Reading a nanobody interface on a molybdopterin oxidoreductase

The surface this nanobody covers has a helical part, where charged and hydrophobic side chains mix, and an adjoining stretch of strand and loop rich in valine and leucine. It belongs to a molybdopterin oxidoreductase from Eubacteriales, and the sequence may represent just one domain. Every structure and binding outcome here is a computed prediction, with no affinity measurement behind it.

Target sequence: MKELICIVCPKGCHLKVDEENGCAVTGNGCPRGAEYGKNELLHPTRVLTSTVKVAGGLHRRLPVKTSAPIPKGMLFEAVRLLDEVRLEAPVKAGQVVVPNVLGTGADIVATRSMEKAR

Starting nanobody: QVQLVESGGGLVQAGGSLRLSCAASRSTDLIARMGWYRQAPGKQRELVADIFLYGTTNYADSVKGRFTIARDNAKNTAYLQMNSLKPEDTAVYYCNAQTVGYKNENLWGQGTQVTVSS

This is the structural model for those sequences.
């Protein structure tokens, strides 16, 4: 049984979703809340945080994240892709590392800057 | 310099098939994404299909079930199999590749005419 807050209306219903019973939803105040609860379990999303390799920088790897949540089922492939990415210092925080990763509409962006090694 | 070499277009009757190819002639950065866009006369360029390094694909709704994209990472080559072609598929098809690494670049082929006669 999973619990979540419905965001489809201002009421903010506390939903209970039974992932072991076809994602049946209770606690919803309207039919849209039931659909929302089912969709959240069936199509979960997450912000991915990871690292990529950097040449010529103060450190060998740079922290990155997705600019928005991406489908949970895509996290493994996103990490595999990131293992092949090689940046070169300098890098600025917020720099787009992989645009539109896996077609999700989200980018992989640097979360910190990295200067060139001296 | 990286160039995209396209082949496979032409004239075909409705219901027919074509296979487009796009090879990167020289690649110094990771090619994270390869795909095709198309532009019919008087219309905006639209994504047809793309494929990421480890096989995640995205398709326009208008081509799902009819077109299949694949890539051969050893050859830096993508293929678009176009089946059950319709007159509305008539367009110039542009290969596109997204590199990531030192410099993120969008690379474009010269375009290949596909004409589907009724």
């Amino acid at each position: 049984m999973k619990e979540l807050i419905c965001i489809v209306c201002p009421k903010g219903c506390h939903l209970k979703v039974d992932e072991e019973n076809g994602c049946a939803v209770t606690g919803n105040g309207c039919p849209r809340g039931a659909e929302y609860g089912k969709n959240e379990l069936l199509h979960p999303t997450r912000v991915l945080t990871s690292t990529v390799k950097v040449a010529g920088g103060l450190h060998r790897r740079l922290p990155v994240k997705t600019s928005a949540p991406i489908p949970k089922g895509m996290l493994f492939e996103a990490v595999r892709l990131l293992d092949e990415v090689r940046l070169e210092a300098p890098v600025k925080a917020g720099q787009v590392v992989v645009p539109n990763v896996l077609g999700t509409g989200a980018d992989i962006v640097a979360t910190r800057s990295m200067e060139k090694a001296r | 310099q990286v160039q995209l070499v396209e082949s496979g277009g032409g004239l075909v009757q409705a219901g027919g098939s074509l296979r487009l190819s796009c090879a990167a002639s020289r690649s110094t950065d990771l090619i994270a994404r390869m795909g095709w866009y198309r532009q019919a006369p008087g219309k905006q360029r639209e994504l047809v299909a793309d494929i990421f390094l480890y096989g995640t694909t995205n398709y326009a709704d208008s081509v799902k079930g009819r077109f299949t994209i694949a890539r051969d990472n050893a050859k830096n080559t993508a293929y678009l199999q176009m089946n059950s072609l319709k007159p509305e598929d008539t367009a110039v098809y542009y290969c596109n590749a997204q590199t990531v690494g030192y410099k993120n670049e969008n690379l474009w082929g010269q375009g290949t005419q596909v004409t589907v006669s009724s």

Numbering runs sequentially along each chain, without an antibody scheme. At the start, the binder's CDR1 touches target E84 and V85. CDR2 lies against the target helix from E77 to E84 and the loop around L102, while CDR3 meets target E88 and V96 to P99. Each mutant carries one binder swap and is compared with the parent sequence, the best design up to that point.

T56S is predicted to bind far worse. Binder T56, in CDR2, hydrogen-bonds to target E77 through side chain and backbone, and touches target L102. Serine keeps the hydroxyl, yet the mutant cannot be placed reliably, so the missing methyl group may matter.

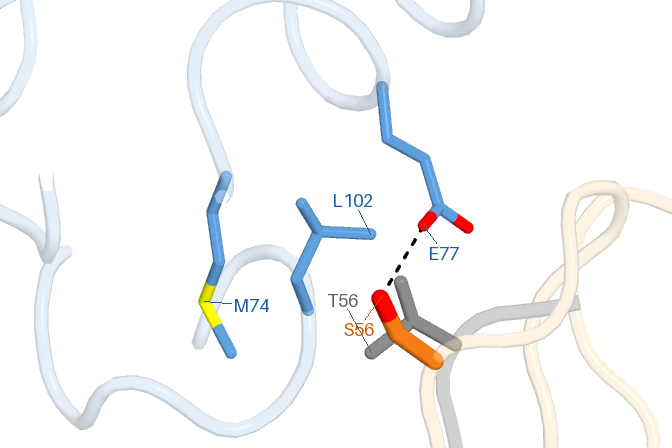
T56S with target M74, E77 and L102; in close-ups the old side chain is gray, the new one orange and target residues blue. In every panel, a dashed line is a polar contact in that particular model; the text goes by what most predictions agree on, which may be fewer bonds.

T56N is also a far poorer predicted binder, with no dependable binding position. Asparagine could still hydrogen-bond to target E77, so that ability alone seems insufficient. Like serine, it offers less nonpolar surface than threonine.

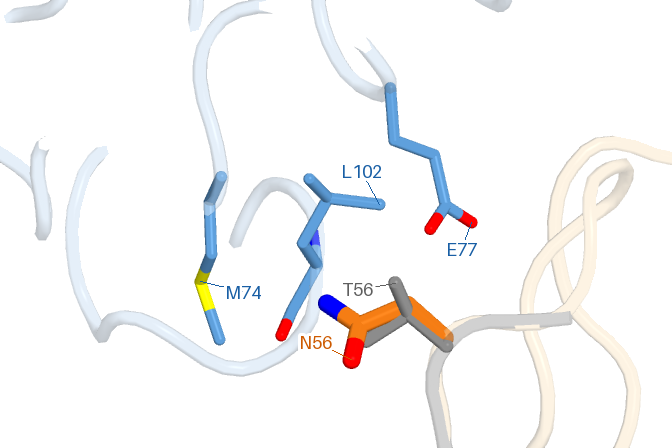
T56N, laid onto the parent's pose, with target M74, E77 and L102.

With G55V, predicted affinity decreases sharply. Binder G55, in CDR2, makes a backbone hydrogen bond to target E77, whereas the mutant's placement is uncertain. A branched side chain may crowd the helix or forbid a backbone shape that glycine allows.

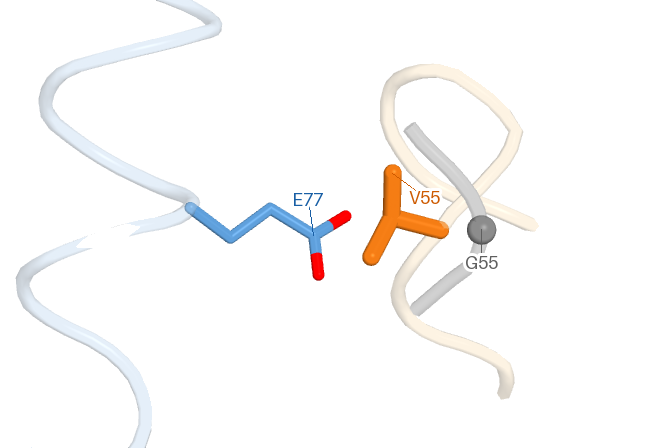
G55V, laid onto the parent's pose, with target E77.

L30R is predicted to be very harmful. Binder L30, in CDR1, rests against target E84 and V85. Arginine might in principle pair with the glutamate, but no convincing complex emerges, suggesting that this spot favors nonpolar contact.

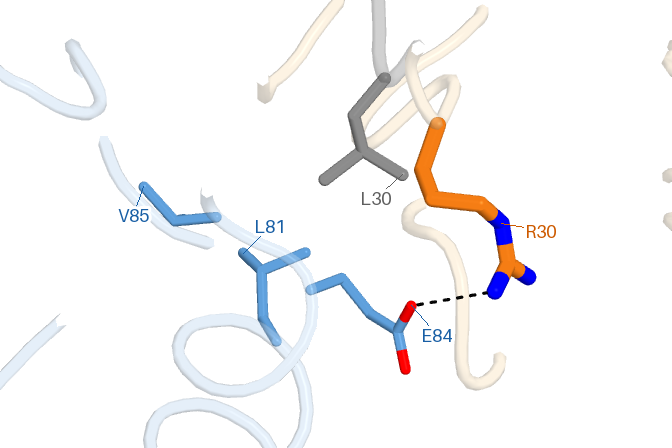
L30R with target L81, E84 and V85.

L30N is far inferior by the score and likewise lacks a reliable placement. Asparagine is close to leucine in shape but polar, which again points to hydrophobic contact with target V85 and the carbon chain of E84.

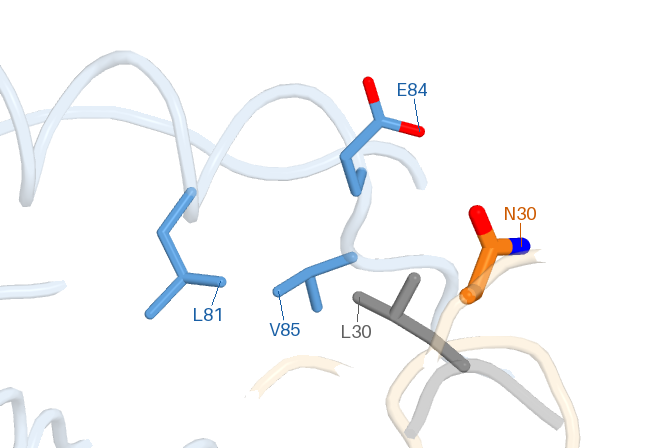
L30N with target L81, E84 and V85.

Y54E is predicted to bind much worse. The CDR2 tyrosine lies across target E77, R80, L81 and E84 and hydrogen-bonds to E84. The mutant's position is unresolved, plausibly because glutamate removes the ring and brings negative charge near the target's glutamates.

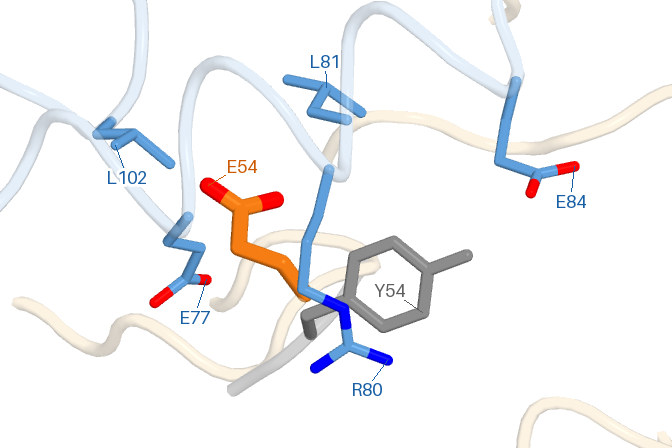
Y54E, laid onto the parent's pose, with target E77, R80, L81, E84 and L102.

F52Q is a better predicted binder and becomes the parent sequence. In CDR2, phenylalanine touches target V101, L102 and G103, whereas glutamine retains only L102. Elsewhere, binder N104 gains contact with target P99, binder Y54 leaves target E77 and L81, and binder G55 loses its bond to E77. The contacts do not readily explain the gain, though a slimmer side chain may let the loops settle differently.

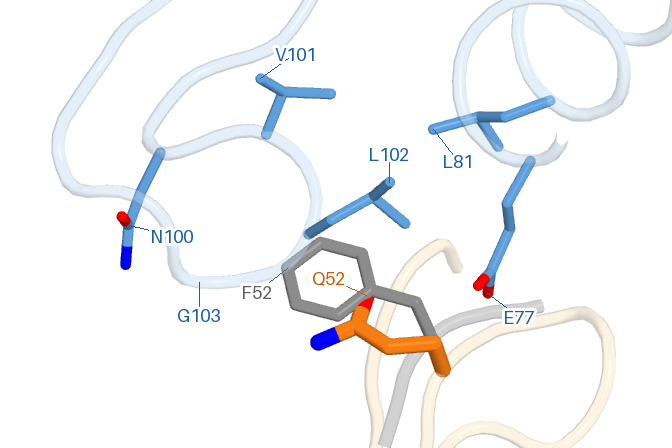
F52Q with target E77, L81, N100, V101, L102 and G103.

Y54A sharply decreases predicted affinity. In the new parent, the tyrosine leans on target R80 and hydrogen-bonds to E84. Alanine is probably too short to cover this part of the helix, and the mutant finds no trustworthy fit.

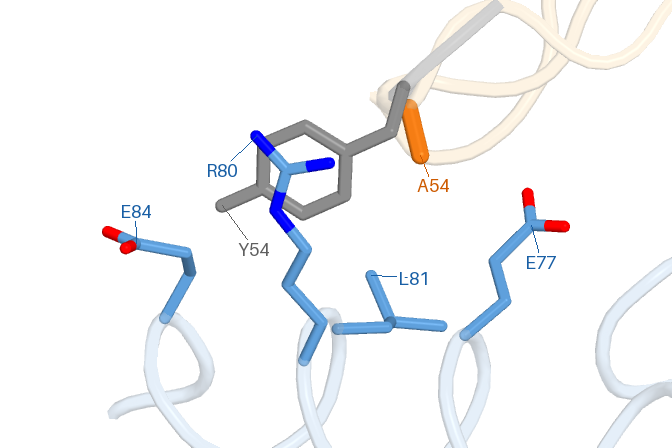
Y54A, laid onto the parent's pose, with target E77, R80, L81 and E84.

L30N, now alongside Q52, is again a far poorer predicted binder. Leucine still meets target E84 and V85 in the parent, while the asparagine mutant cannot be placed with confidence. The apparent preference for a nonpolar residue survives the change in CDR2.

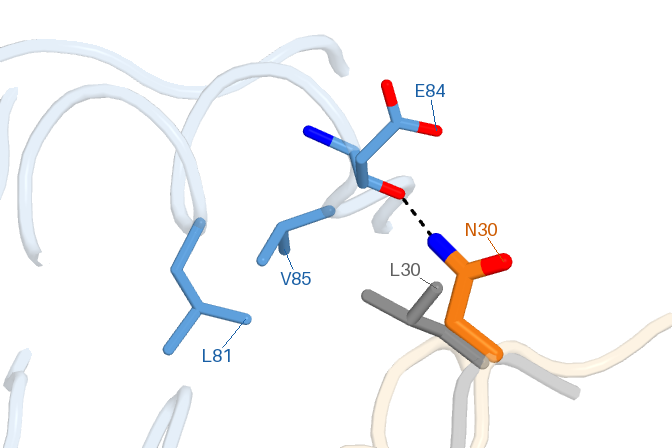
L30N in the Q52 background, with target L81, E84 and V85.

Y54R is predicted to be roughly neutral, and the tyrosine stays. Arginine keeps contact with target R80, despite their like charges, but loses the bond to E84, and the binder shifts. Binder R33 reaches target L102 and G103, and binder Q52 reaches E77. Meanwhile binder L53, T56 and Q98 lose their links to target L81, E77 and P99, respectively. These gains and losses may cancel.

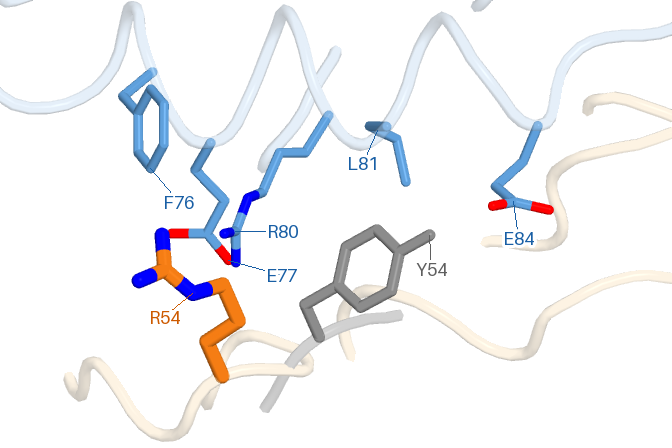
Y54R with target F76, E77, R80, L81 and E84.

N104W is predicted to bind far worse. Binder N104, in CDR3, hydrogen-bonds to the backbone of target V96 and V97 and touches P99. No reliable complex forms with tryptophan, whose large ring may not fit so near the target backbone.

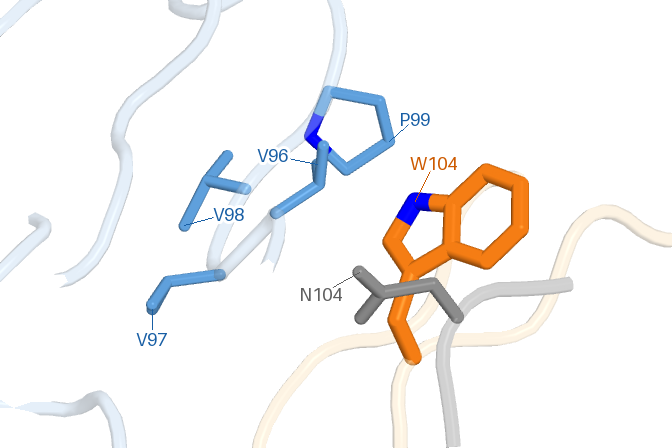
N104W with target V96, V97, V98 and P99.

Y54F increases predicted affinity and is carried forward with Q52. Removing the hydroxyl removes the hydrogen bond to target E84, but the ring lies against both R80 and E84. A large, flat side chain on the helix therefore seems to matter more than that bond, which fits alanine and glutamate faring badly and arginine being tolerated.

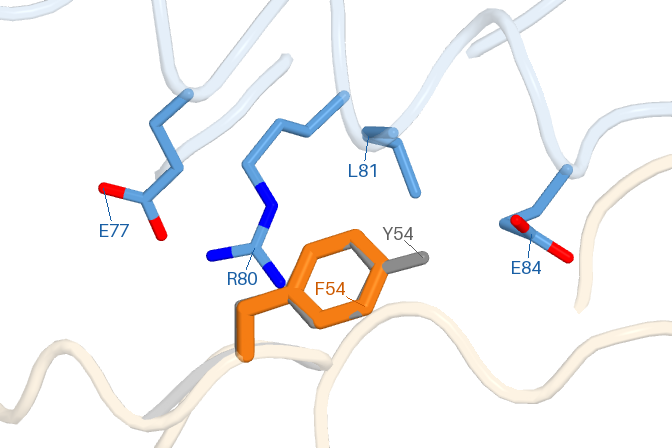
Y54F with target E77, R80, L81 and E84.

T56R is predicted to be helpful and joins Q52 and F54 in the parent sequence. Threonine at this stage offers only a hydrogen bond to target E77. Arginine forms a salt bridge with E77 and lies along both it and target M74. It probably supplies charge, reach and nonpolar contact that serine and asparagine lack, although those were tested on the starting sequence.

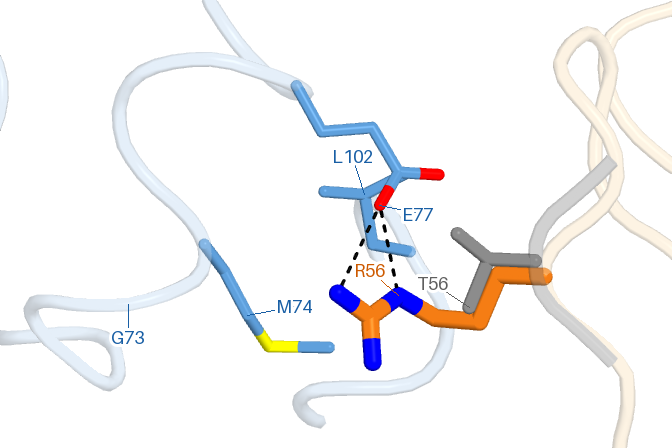
T56R with target G73, M74, E77 and L102.

L30F is inferior by the score, so leucine stays. Phenylalanine keeps the contacts with target E84 and V85 and adds L81. Touching more of the target is evidently no guarantee of improvement; the ring may suit the space less well than leucine does.

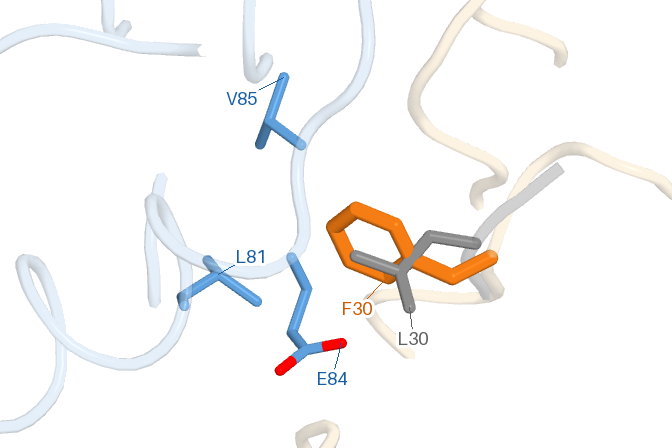
L30F with target L81, E84 and V85.

I31V leaves predicted affinity about unchanged and is not adopted. Neither side chain at this CDR1 position has a lasting contact with the target, so trimming a methyl group probably matters little to the interface.

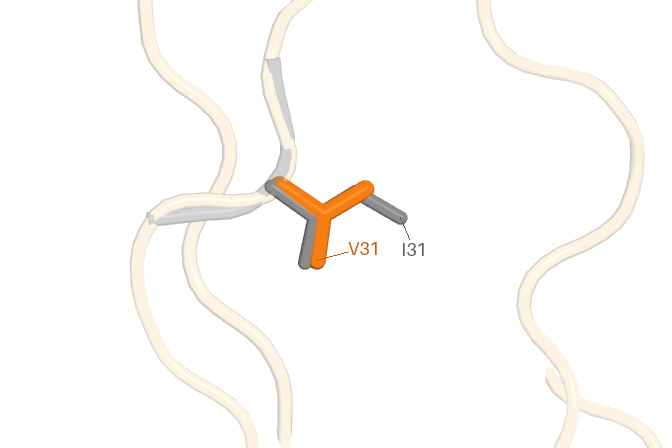
I31V, with no target residue close enough to be drawn.

Q52R is a much poorer predicted binder. Arginine touches target L102 just as glutamine does, but binder L53 loses target L81 and binder Q98 loses target P99. The longer, charged side chain may disturb how both CDR2 and CDR3 sit.

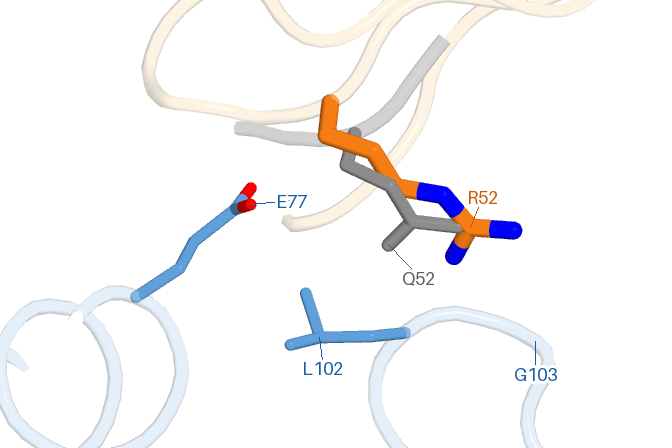
Q52R with target E77, L102 and G103.

N104L is predicted to be harmless but no real help, so asparagine remains. Leucine gives up the hydrogen bonds to the backbone of target V96 and V97, and instead nestles against V96 and P99. Hydrophobic contact seems able to replace those bonds, so tryptophan's problem is more likely its size.

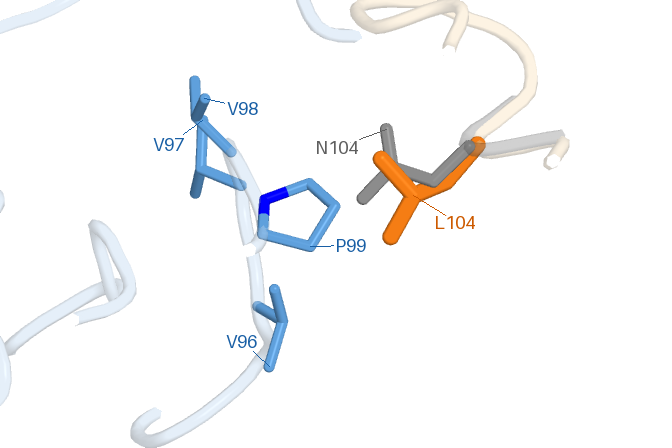
N104L with target V96, V97, V98 and P99.

F54E is predicted to bind far worse. The parent's ring rests on target R80, and although glutamate could in principle pair with that arginine, the mutant has no dependable placement. As with Y54E, losing the ring and approaching target E77 and E84 with a like charge are plausible causes.

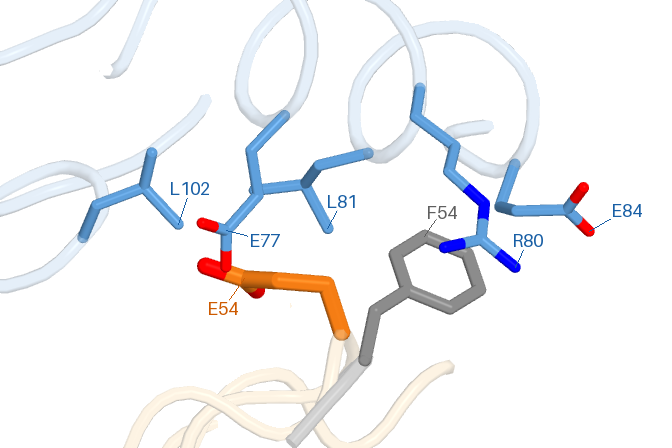
F54E, laid onto the parent's pose, with target E77, R80, L81, E84 and L102.

The best design overall is F52Q/Y54F/T56R, with all its changes in CDR2. It is predicted to bind far better than the starting nanobody, and its interface is modelled with confidence.

Final nanobody: QVQLVESGGGLVQAGGSLRLSCAASRSTDLIARMGWYRQAPGKQRELVADIQLFGRTNYADSVKGRFTIARDNAKNTAYLQMNSLKPEDTAVYYCNAQTVGYKNENLWGQGTQVTVSS

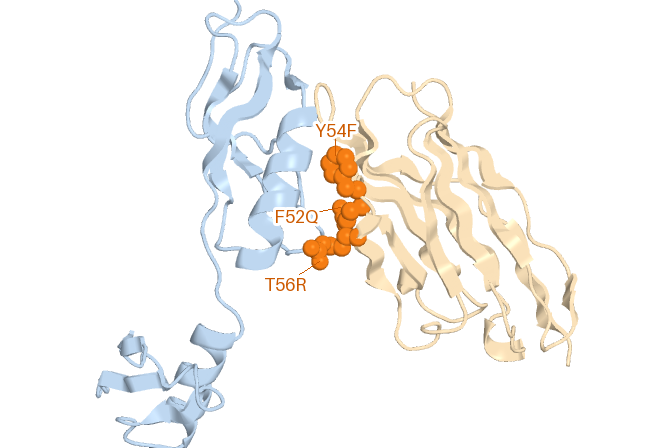
The final complex, with the target pale blue, the binder pale orange and side chains that differ from the start as orange spheres.

On the helical part of this target, the predictions favor nonpolar cover and a well-placed charge. Binder position 30 does best with leucine against target E84 and V85, position 54 with phenylalanine on R80, and position 56 with arginine pairing with E77 beside M74. Binder L53 covers target L81 and E84, though it is never varied.

On the strand and loops, the predictions favor moderate size: neutral glutamine at binder 52 against target L102, and asparagine or leucine at binder 104 beside V96 and P99. Binder Q98, V100 and Y102, also untested, complete the interface at target P99, V98 and L87 with E88, respectively.

The predictions argue against polar, charged or aromatic replacements at binder 30, arginine at 52, alanine or glutamate at 54, valine for glycine at 55, serine or asparagine at 56, and a ring as bulky as tryptophan at 104.